Side-chain changes in a nanobody against a polyhydroxyalkanoic acid system protein

The starting design was a 124-residue nanobody (VHH) modelled against a polyhydroxyalkanoic acid system protein from Acidobacteriota, possibly a single domain of it. All structures and binding outcomes here came from computer prediction, and none was measured.

Target sequence: MRGATGTGPVVGLRRMSTLTIEVPTIKGMDDLRETLDAALHEEFPGGMLKWRWEGDVIELWGPGAKGRILREEGQLVGRADLGPPASLMRPVIEKKMTRVLQKVAV

Starting nanobody: QVQLQESGGGLVQTGGSLRLSCKASGRTSSIFGMAWSRQAPGKQREFVASIITGDGITYYSGSVKGRFTVSRDNAKETVYLQMNDLKPEDSAVYYCAAATRVLVGGRPRLKLYWGRGTQVTVSS

A model of the two together, with the target as the first chain:
Amino acid sequence: MRGATGTGPVVGLRRMSTLTIEVPTIKGMDDLRETLDAALHEEFPGGMLKWRWEGDVIELWGPGAKGRILREEGQLVGRADLGPPASLMRPVIEKKMTRVLQKVAV
Amino acid sequence: QVQLQESGGGLVQTGGSLRLSCKASGRTSSIFGMAWSRQAPGKQREFVASIITGDGITYYSGSVKGRFTVSRDNAKETVYLQMNDLKPEDSAVYYCAAATRVLVGGRPRLKLYWGRGTQVTVSS
């Protein structure tokens, strides 16, 4: 945690914006691997979002963003912490990731 | 509400074929995908195959790929599962599912509807 000092900009105690997206799915992660990679490439072109499979979890990161996608109890779940600049784009990021997860969940 | 009714299950010998059907009724305009799953006694329900209504793209679990084919008749709101080269381990209750989008708080949410299932038994 970093405090505000003097006349500098106001520093918030929590600069991260938490994003959680849950989508029901009948697929296991083995059934999702190829389609998830393809959907992420399609929706997030240009290389700013990167990801890596770590077992049955996708770790994701980009400028100001860190997250993961995993399967929990019949749900495909995306969780991310968004700081600047990603936090400024939260509605766009949420919409795009929701499209990815909903597309591959079936 | 969406209602799903499966048919076409039965008893078949190893190496045989069956074709399952699943008819959707009710508020079917919100369906963007349909799928098949199966559950054998004492096992968890597992994914079999799915088809996206818009682009017709299909997906298969590894255990059935090359042997099963999912297809859809858009006009009849019906999805089919053609099962070839059946094996005893394919014996299960097969369930149809429909994926819809509904608005919850102004946001689209995916909702799954399930049929009652149809029994497939593959004998040695």
């Amino acid at each position: 945690m970093r405090g505000a000092t003097g006349t500098g900009p106001v520093v918030g105690l929590r600069r991260m914006s938490t994003l959680t997206i849950e989508v029901p799915t009948i697929k296991g992660m083995d059934d999702l691997r190829e389609t998830l990679d393809a959907a992420l490439h399609e929706e997030f072109p240009g290389g700013m979002l990167k990801w890596r499979w770590e077992g049955d979890v996708i770790e994701l990161w980009g400028p100001g963003a860190k997250g993961r996608i995993l399967r929990e109890e019949g749900q495909l779940v995306g969780r991310a912490d968004l700081g600047p600049p990603a936090s400024l784009m939260r509605p766009v990021i949420e919409k795009k990731m929701t499209r990815v997860l909903q597309k591959v969940a079936v | 509400q969406v209602q799903l009714q499966e048919s076409g299950g039965g008893l078949v010998q190893t190496g045989g074929s069956l074709r399952l059907s699943c008819k959707a009724s009710g508020r079917t305009s919100s369906i963007f995908g349909m799928a098949w799953s199966r559950q054998a006694p004492g096992k968890q329900r597992e994914f079999v195959a799915s088809i996206i209504t818009g682009d017709g793209i299909t997906y298969y679990s590894g255990s059935v790929k090359g042997r099963f084919t999912v297809s859809r008749d858009n006009a009849k709101e019906t999805v089919y599962l053609q099962m070839n080269d059946l094996k005893p381990e394919d014996s299960a209750v097969y369930y149809c599912a429909a994926a819809t989008r509904v608005l919850v708080g102004g946001r689209p949410r995916l909702k799954l509807y399930w049929g009652r299932g149809t029994q497939v038994t593959v004998s040695s």

Residues are numbered sequentially along each chain, without an antibody numbering scheme. The nanobody gathered Phe32 of CDR1, Ser50 and Ile52 of CDR2 and Ala99 of CDR3 around Val106, the last residue of the target chain. Ser50 also hydrogen-bonded to that valine's backbone. In CDR3, Arg101 and the backbone of Pro108 hydrogen-bonded to target Gln102, Arg107 formed a salt bridge with target Glu94, and Leu110 and Leu112 lay along the target strand carrying Val23 and Pro24. Framework residues Phe47 and Trp114 covered target Ile26, while Tyr59 of CDR2 rested on target Thr35.

Each variant was built on the current lead, the best design up to that point, and compared with it.

1. S50L, in CDR2, scored far below the starting design. The serine had both touched target Val106 and hydrogen-bonded to its backbone, whereas the leucine variant could not be placed reliably on the target. Leucine has no hydroxyl and needs more room, so the loss of the bond, crowding or both may have been responsible.

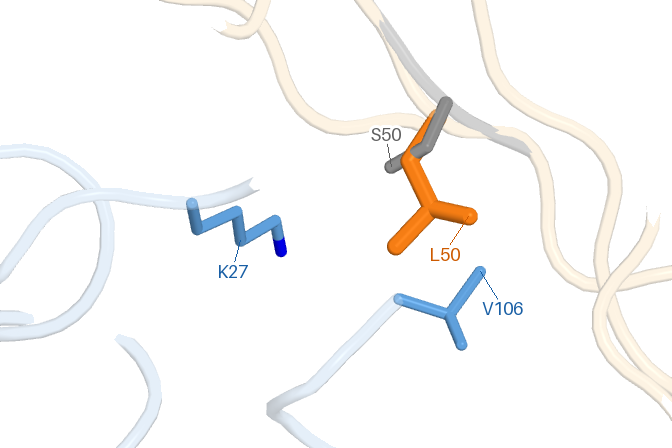
S50L overlaid on the earlier pose near target Lys27 and Val106, with the old side chain gray, the new one orange and target residues blue. These views use one predicted model apiece and draw its polar contacts as dashes; the text counts only contacts that most of the models share.

2. R101L, in CDR3, was a much poorer predicted binder. Arginine had hydrogen-bonded to target Gln102, and with leucine no dependable binding arrangement emerged. A hydrophobic side chain may be a poor neighbour for the glutamine's polar amide.

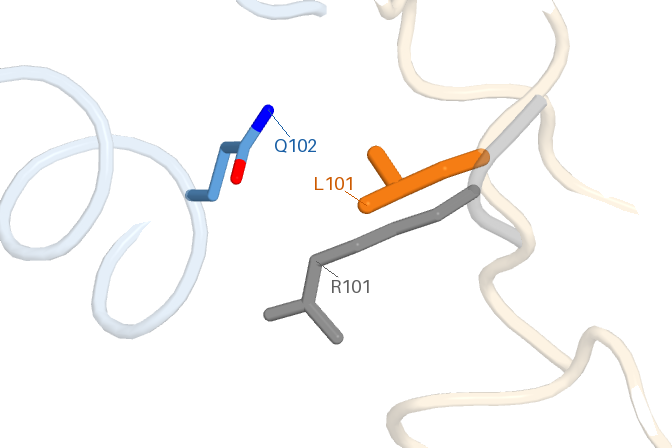
R101L beside target Gln102.

3. A35Y, in CDR1, ranked lower than the starting design. Alanine had only grazed target Ile26, while tyrosine pressed against both Ile26 and Val106. Binder Ile52 gained contact with target Lys103, but binder Leu112 left target Pro24, and binder Asp55 came close to the similarly charged target Glu42. The large ring may have shifted the nanobody at a cost that outweighed the added packing.

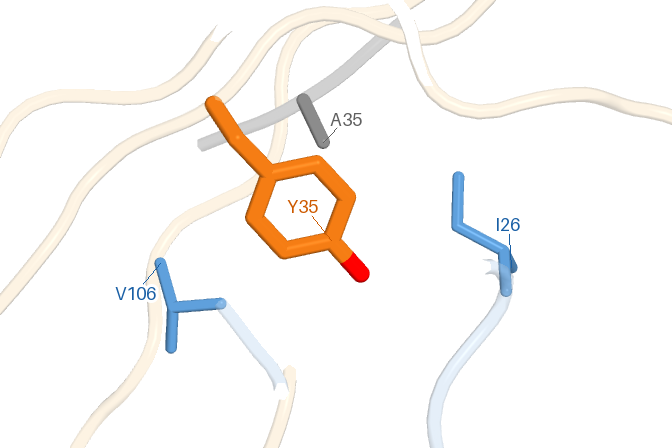
A35Y with target Ile26 and Val106.

4. Y59L in CDR2 and L110E in CDR3 were together predicted to be very harmful. Tyrosine had rested on target Thr35 and leucine on Val23, Pro24 and Gln102, but the variant had no trustworthy pose. A carboxylate against the nonpolar valine and proline would plausibly be costly, although the effects of the two changes could not be separated.

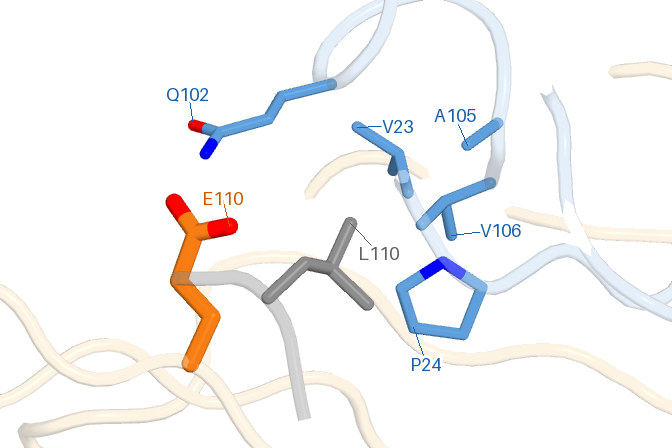
L110E overlaid on the earlier pose, with target Val23, Pro24, Gln102, Ala105 and Val106.

5. L110M scored above the starting design and became the current lead. Methionine kept the leucine's contacts with target Val23 and Gln102, gave up Pro24, and reached Ala105 and Val106. Binder Ile52 also picked up target Lys103. A flexible, unbranched hydrophobic chain may fit better between the target's strand and the end of its last helix.

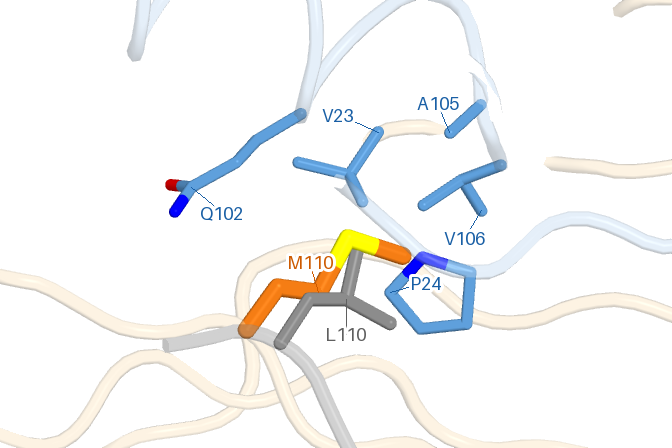
L110M among target Val23, Pro24, Gln102, Ala105 and Val106.

6. F32D, in CDR1, ranked far lower than the current lead. The phenylalanine ring had lain against target Gln102 and Val106, and the aspartate variant yielded no credible complex. Replacing a broad nonpolar face with a short charged group probably removed useful cover from the valine.

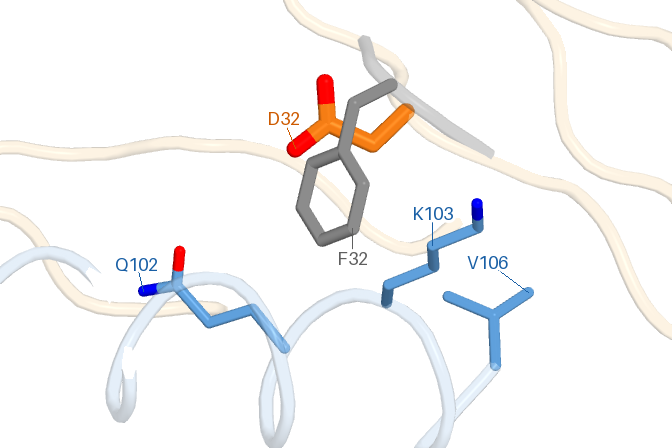
F32D near target Gln102, Lys103 and Val106.

7. F32Y was predicted to be harmless, scoring about level with the current lead, and was not kept. Tyrosine preserved the packing on target Gln102 and Val106 and added a hydrogen bond to the Gln102 backbone. Meanwhile binder Met110 traded target Val106 for Pro24, and binder Ile52 lost target Lys103. The ring appeared to be what mattered, since the extra bond brought no net gain.

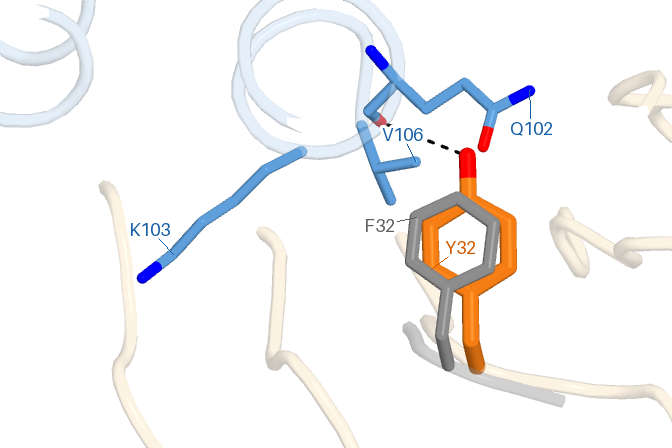
F32Y near target Gln102, Lys103 and Val106.

8. S50N and I52R, both in CDR2, made a poorer predicted binder. Asparagine retained the serine's packing and backbone hydrogen bond at target Val106, but arginine kept only the isoleucine's contact with Lys103 and lost Val106. Binder Phe32 also left Val106, and the lead's salt bridge from binder Asp55 to target Lys103 disappeared, though binder Met110 gained target Pro24. Thinner cover on the valine and a positive charge beside the lysine were plausible causes, but neither change was tested alone.

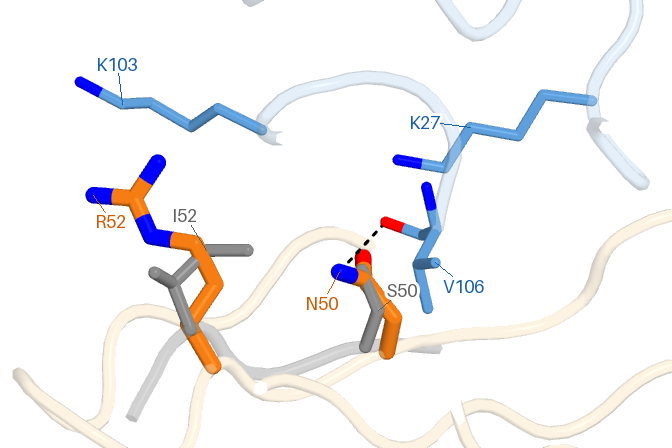
S50N and I52R with target Lys27, Lys103 and Val106.

9. F32H in CDR1 and P108H in CDR3 scored below the current lead. His32 still met target Val106 but lost the phenylalanine's contact with Gln102. His108 made a backbone hydrogen bond to Gln102, where proline had only brushed Thr98 and Gln102 in the lead. Binder Ile52 and Asp55 both let go of target Lys103, and binder Met110 lost target Ala105. This loosening may have outweighed the new bond, whichever histidine caused it.

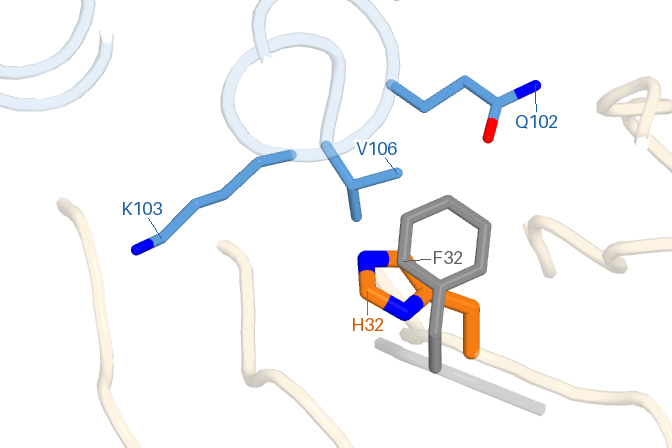
F32H beside target Gln102, Lys103 and Val106.

10. G33P in CDR1 and Y59E in CDR2 ranked far lower as a pair. Glycine had been in marginal contact with target Val106 and tyrosine had lain on Thr35, but the variant's position was too uncertain to read contacts from. Proline could have distorted the loop, and glutamate could have been repelled by target Asp31 and Glu34.

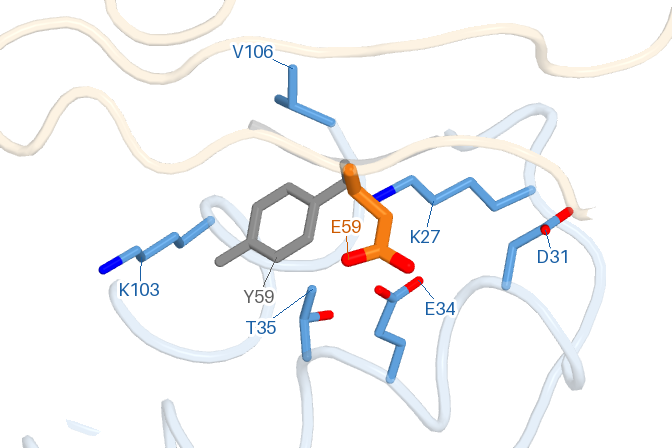
Y59E overlaid on the earlier pose, with target Lys27, Asp31, Glu34, Thr35, Lys103 and Val106.

11. Y59Q was a better predicted binder and became the current lead, alongside Met110. Glutamine kept the tyrosine's contact with target Thr35 and added hydrogen bonds to Lys27, Glu34 and the backbone of Asp31. A neutral amide can both donate and accept hydrogen bonds, which probably suited this patch of mixed charge. Neither the leucine nor the glutamate tried here offered that combination.

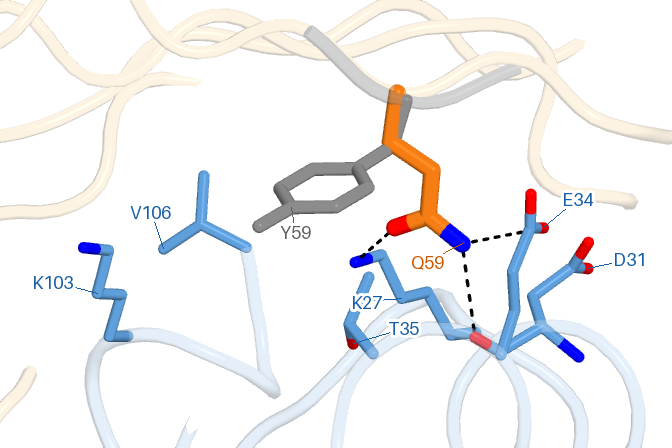
Y59Q with target Lys27, Asp31, Glu34, Thr35, Lys103 and Val106.

12. R101V was predicted to be harmful. Arginine had packed against target Gln102 as well as hydrogen-bonding to it, whereas valine hardly reached it. Binder Met110 also lost target Ala105. As with leucine, a nonpolar replacement seemed ill suited to this position.

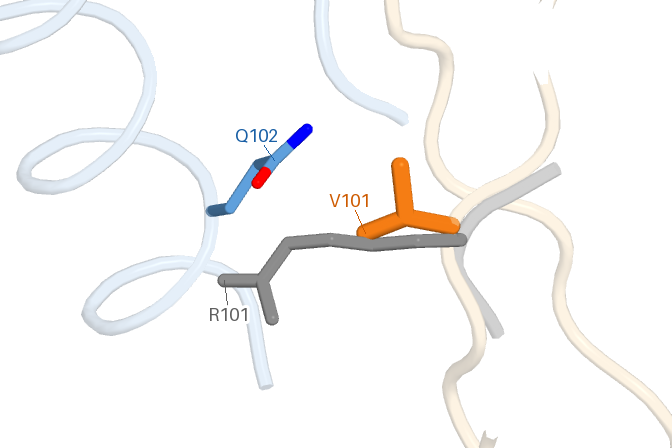
R101V beside target Gln102.

13. M34E in CDR1 and I57V in CDR2 left the ranking essentially unchanged and were not carried forward. Binder residue 34 only skimmed target Val106 as either methionine or glutamate, and valine at 57 lost the isoleucine's faint contact with target Lys103. Both side chains seemed to contribute little to the interface.

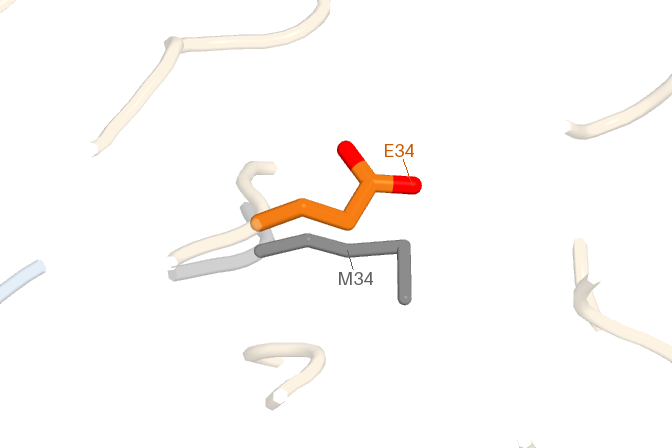
M34E, with no target residue close enough to be drawn.

14. F32Y and R101S together scored above the current lead and replaced it, joining Gln59 and Met110. Tyrosine lay on target Gln102 and Val106 as phenylalanine had, while serine lost the arginine's hydrogen bond and scarcely touched Gln102. Binder Ala99 lost target Val106, and binder Met110 lost target Gln102 and Ala105, so the contacts did not explain the gain. F32Y had been neutral in an earlier lead, but R101S was never tested alone, and the benefit could have depended on the pairing. The arginine's bond was evidently dispensable here, which suggested that polarity at 101 mattered more than reach.

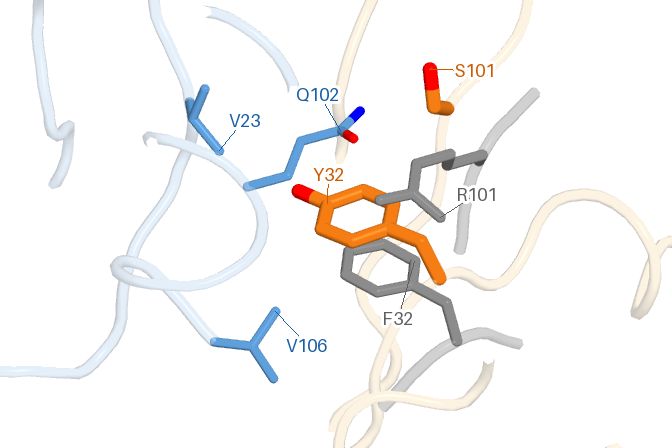
F32Y and R101S with target Val23, Gln102 and Val106.

15. L112F, in CDR3, ranked lower than the current lead. Phenylalanine kept the leucine's contacts with target Pro24 and Thr25 and added Ile26. Nothing in those contacts accounted for the decline, though the rigid ring may have been too bulky for a comfortable fit.

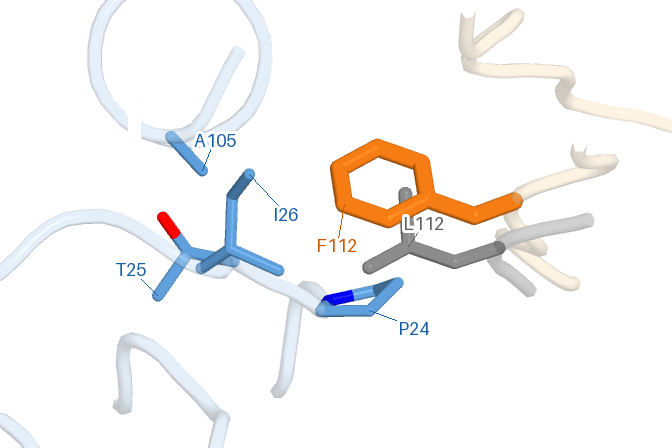
L112F with target Pro24, Thr25, Ile26 and Ala105.

16. D55E, in CDR2, scored about the same as the current lead and was set aside. Aspartate had formed a salt bridge with target Lys103, and the longer glutamate formed one with target Arg99 instead. Exchanging one basic partner for another appeared to be an even trade.

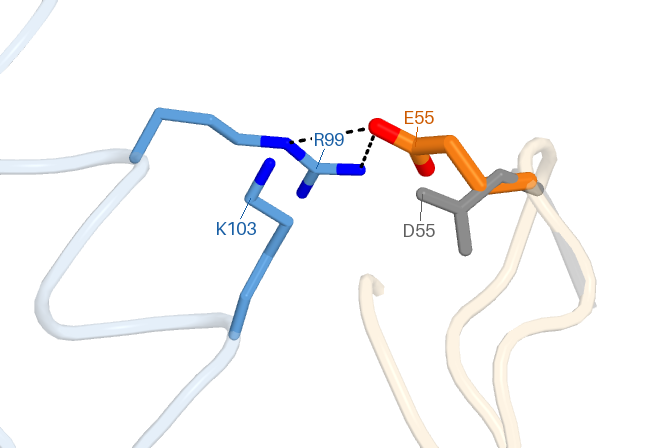
D55E with target Arg99 and Lys103.

17. M110L, a return to the original residue, was a far poorer predicted binder. Leucine matched the methionine's packing on target Val23 and Pro24 and added Gln102, but binder Gln59 lost its hydrogen bond to target Glu34. The branched side chain may have altered how the whole nanobody sat. The contacts explained little of so large a drop, but its direction agreed with variant 5.

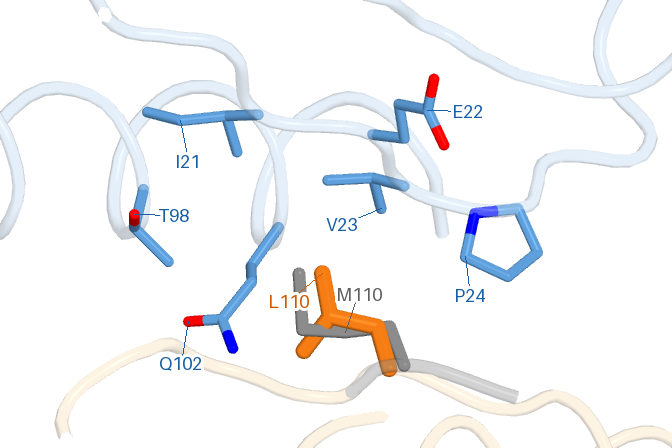
M110L with target Ile21, Glu22, Val23, Pro24, Thr98 and Gln102.

The best design overall was variant 14, which carried F32Y, Y59Q, R101S and L110M. It ranked far higher than the starting design, and its interface was predicted with confidence.

Final nanobody: QVQLQESGGGLVQTGGSLRLSCKASGRTSSIYGMAWSRQAPGKQREFVASIITGDGITQYSGSVKGRFTVSRDNAKETVYLQMNDLKPEDSAVYYCAAATSVLVGGRPRMKLYWGRGTQVTVSS

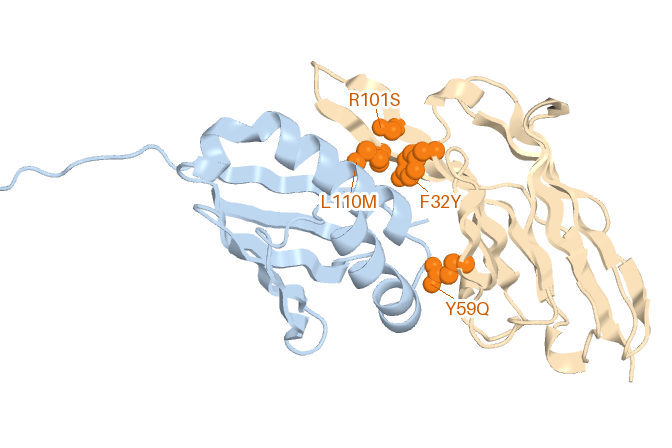
The final complex, with the target pale blue, the nanobody pale orange and the side chains that differ from the start as orange spheres.

The predictions favored a binder that enclosed target Val106 with an aromatic ring at 32 (phenylalanine or tyrosine), a small hydrogen-bonding serine at 50 and a hydrophobic isoleucine at 52. Along target Val23 to Ile26 they favored methionine over leucine at 110 and leucine over phenylalanine at 112, with the unvaried Phe47 and Trp114 covering Ile26. The charged patch of target Lys27, Asp31 and Glu34 was best met by a neutral glutamine at 59, with binder Lys65 also pairing with Glu34. Either acidic residue served at 55, facing target Lys103 or Arg99. Position 101 did best when polar, with serine preferred in the company of Tyr32.

The predictions disfavored added bulk at binder positions 35 and 112, leucine at 50, aspartate at 32 and hydrophobic side chains at 101. Arginine at 52, proline at 33, histidine at 32 or 108, leucine at 59 and glutamate at 59 or 110 appeared only in lower-ranked pairs, so the case against each was less certain. Extra contacts alone were an unreliable guide to a better predicted binder.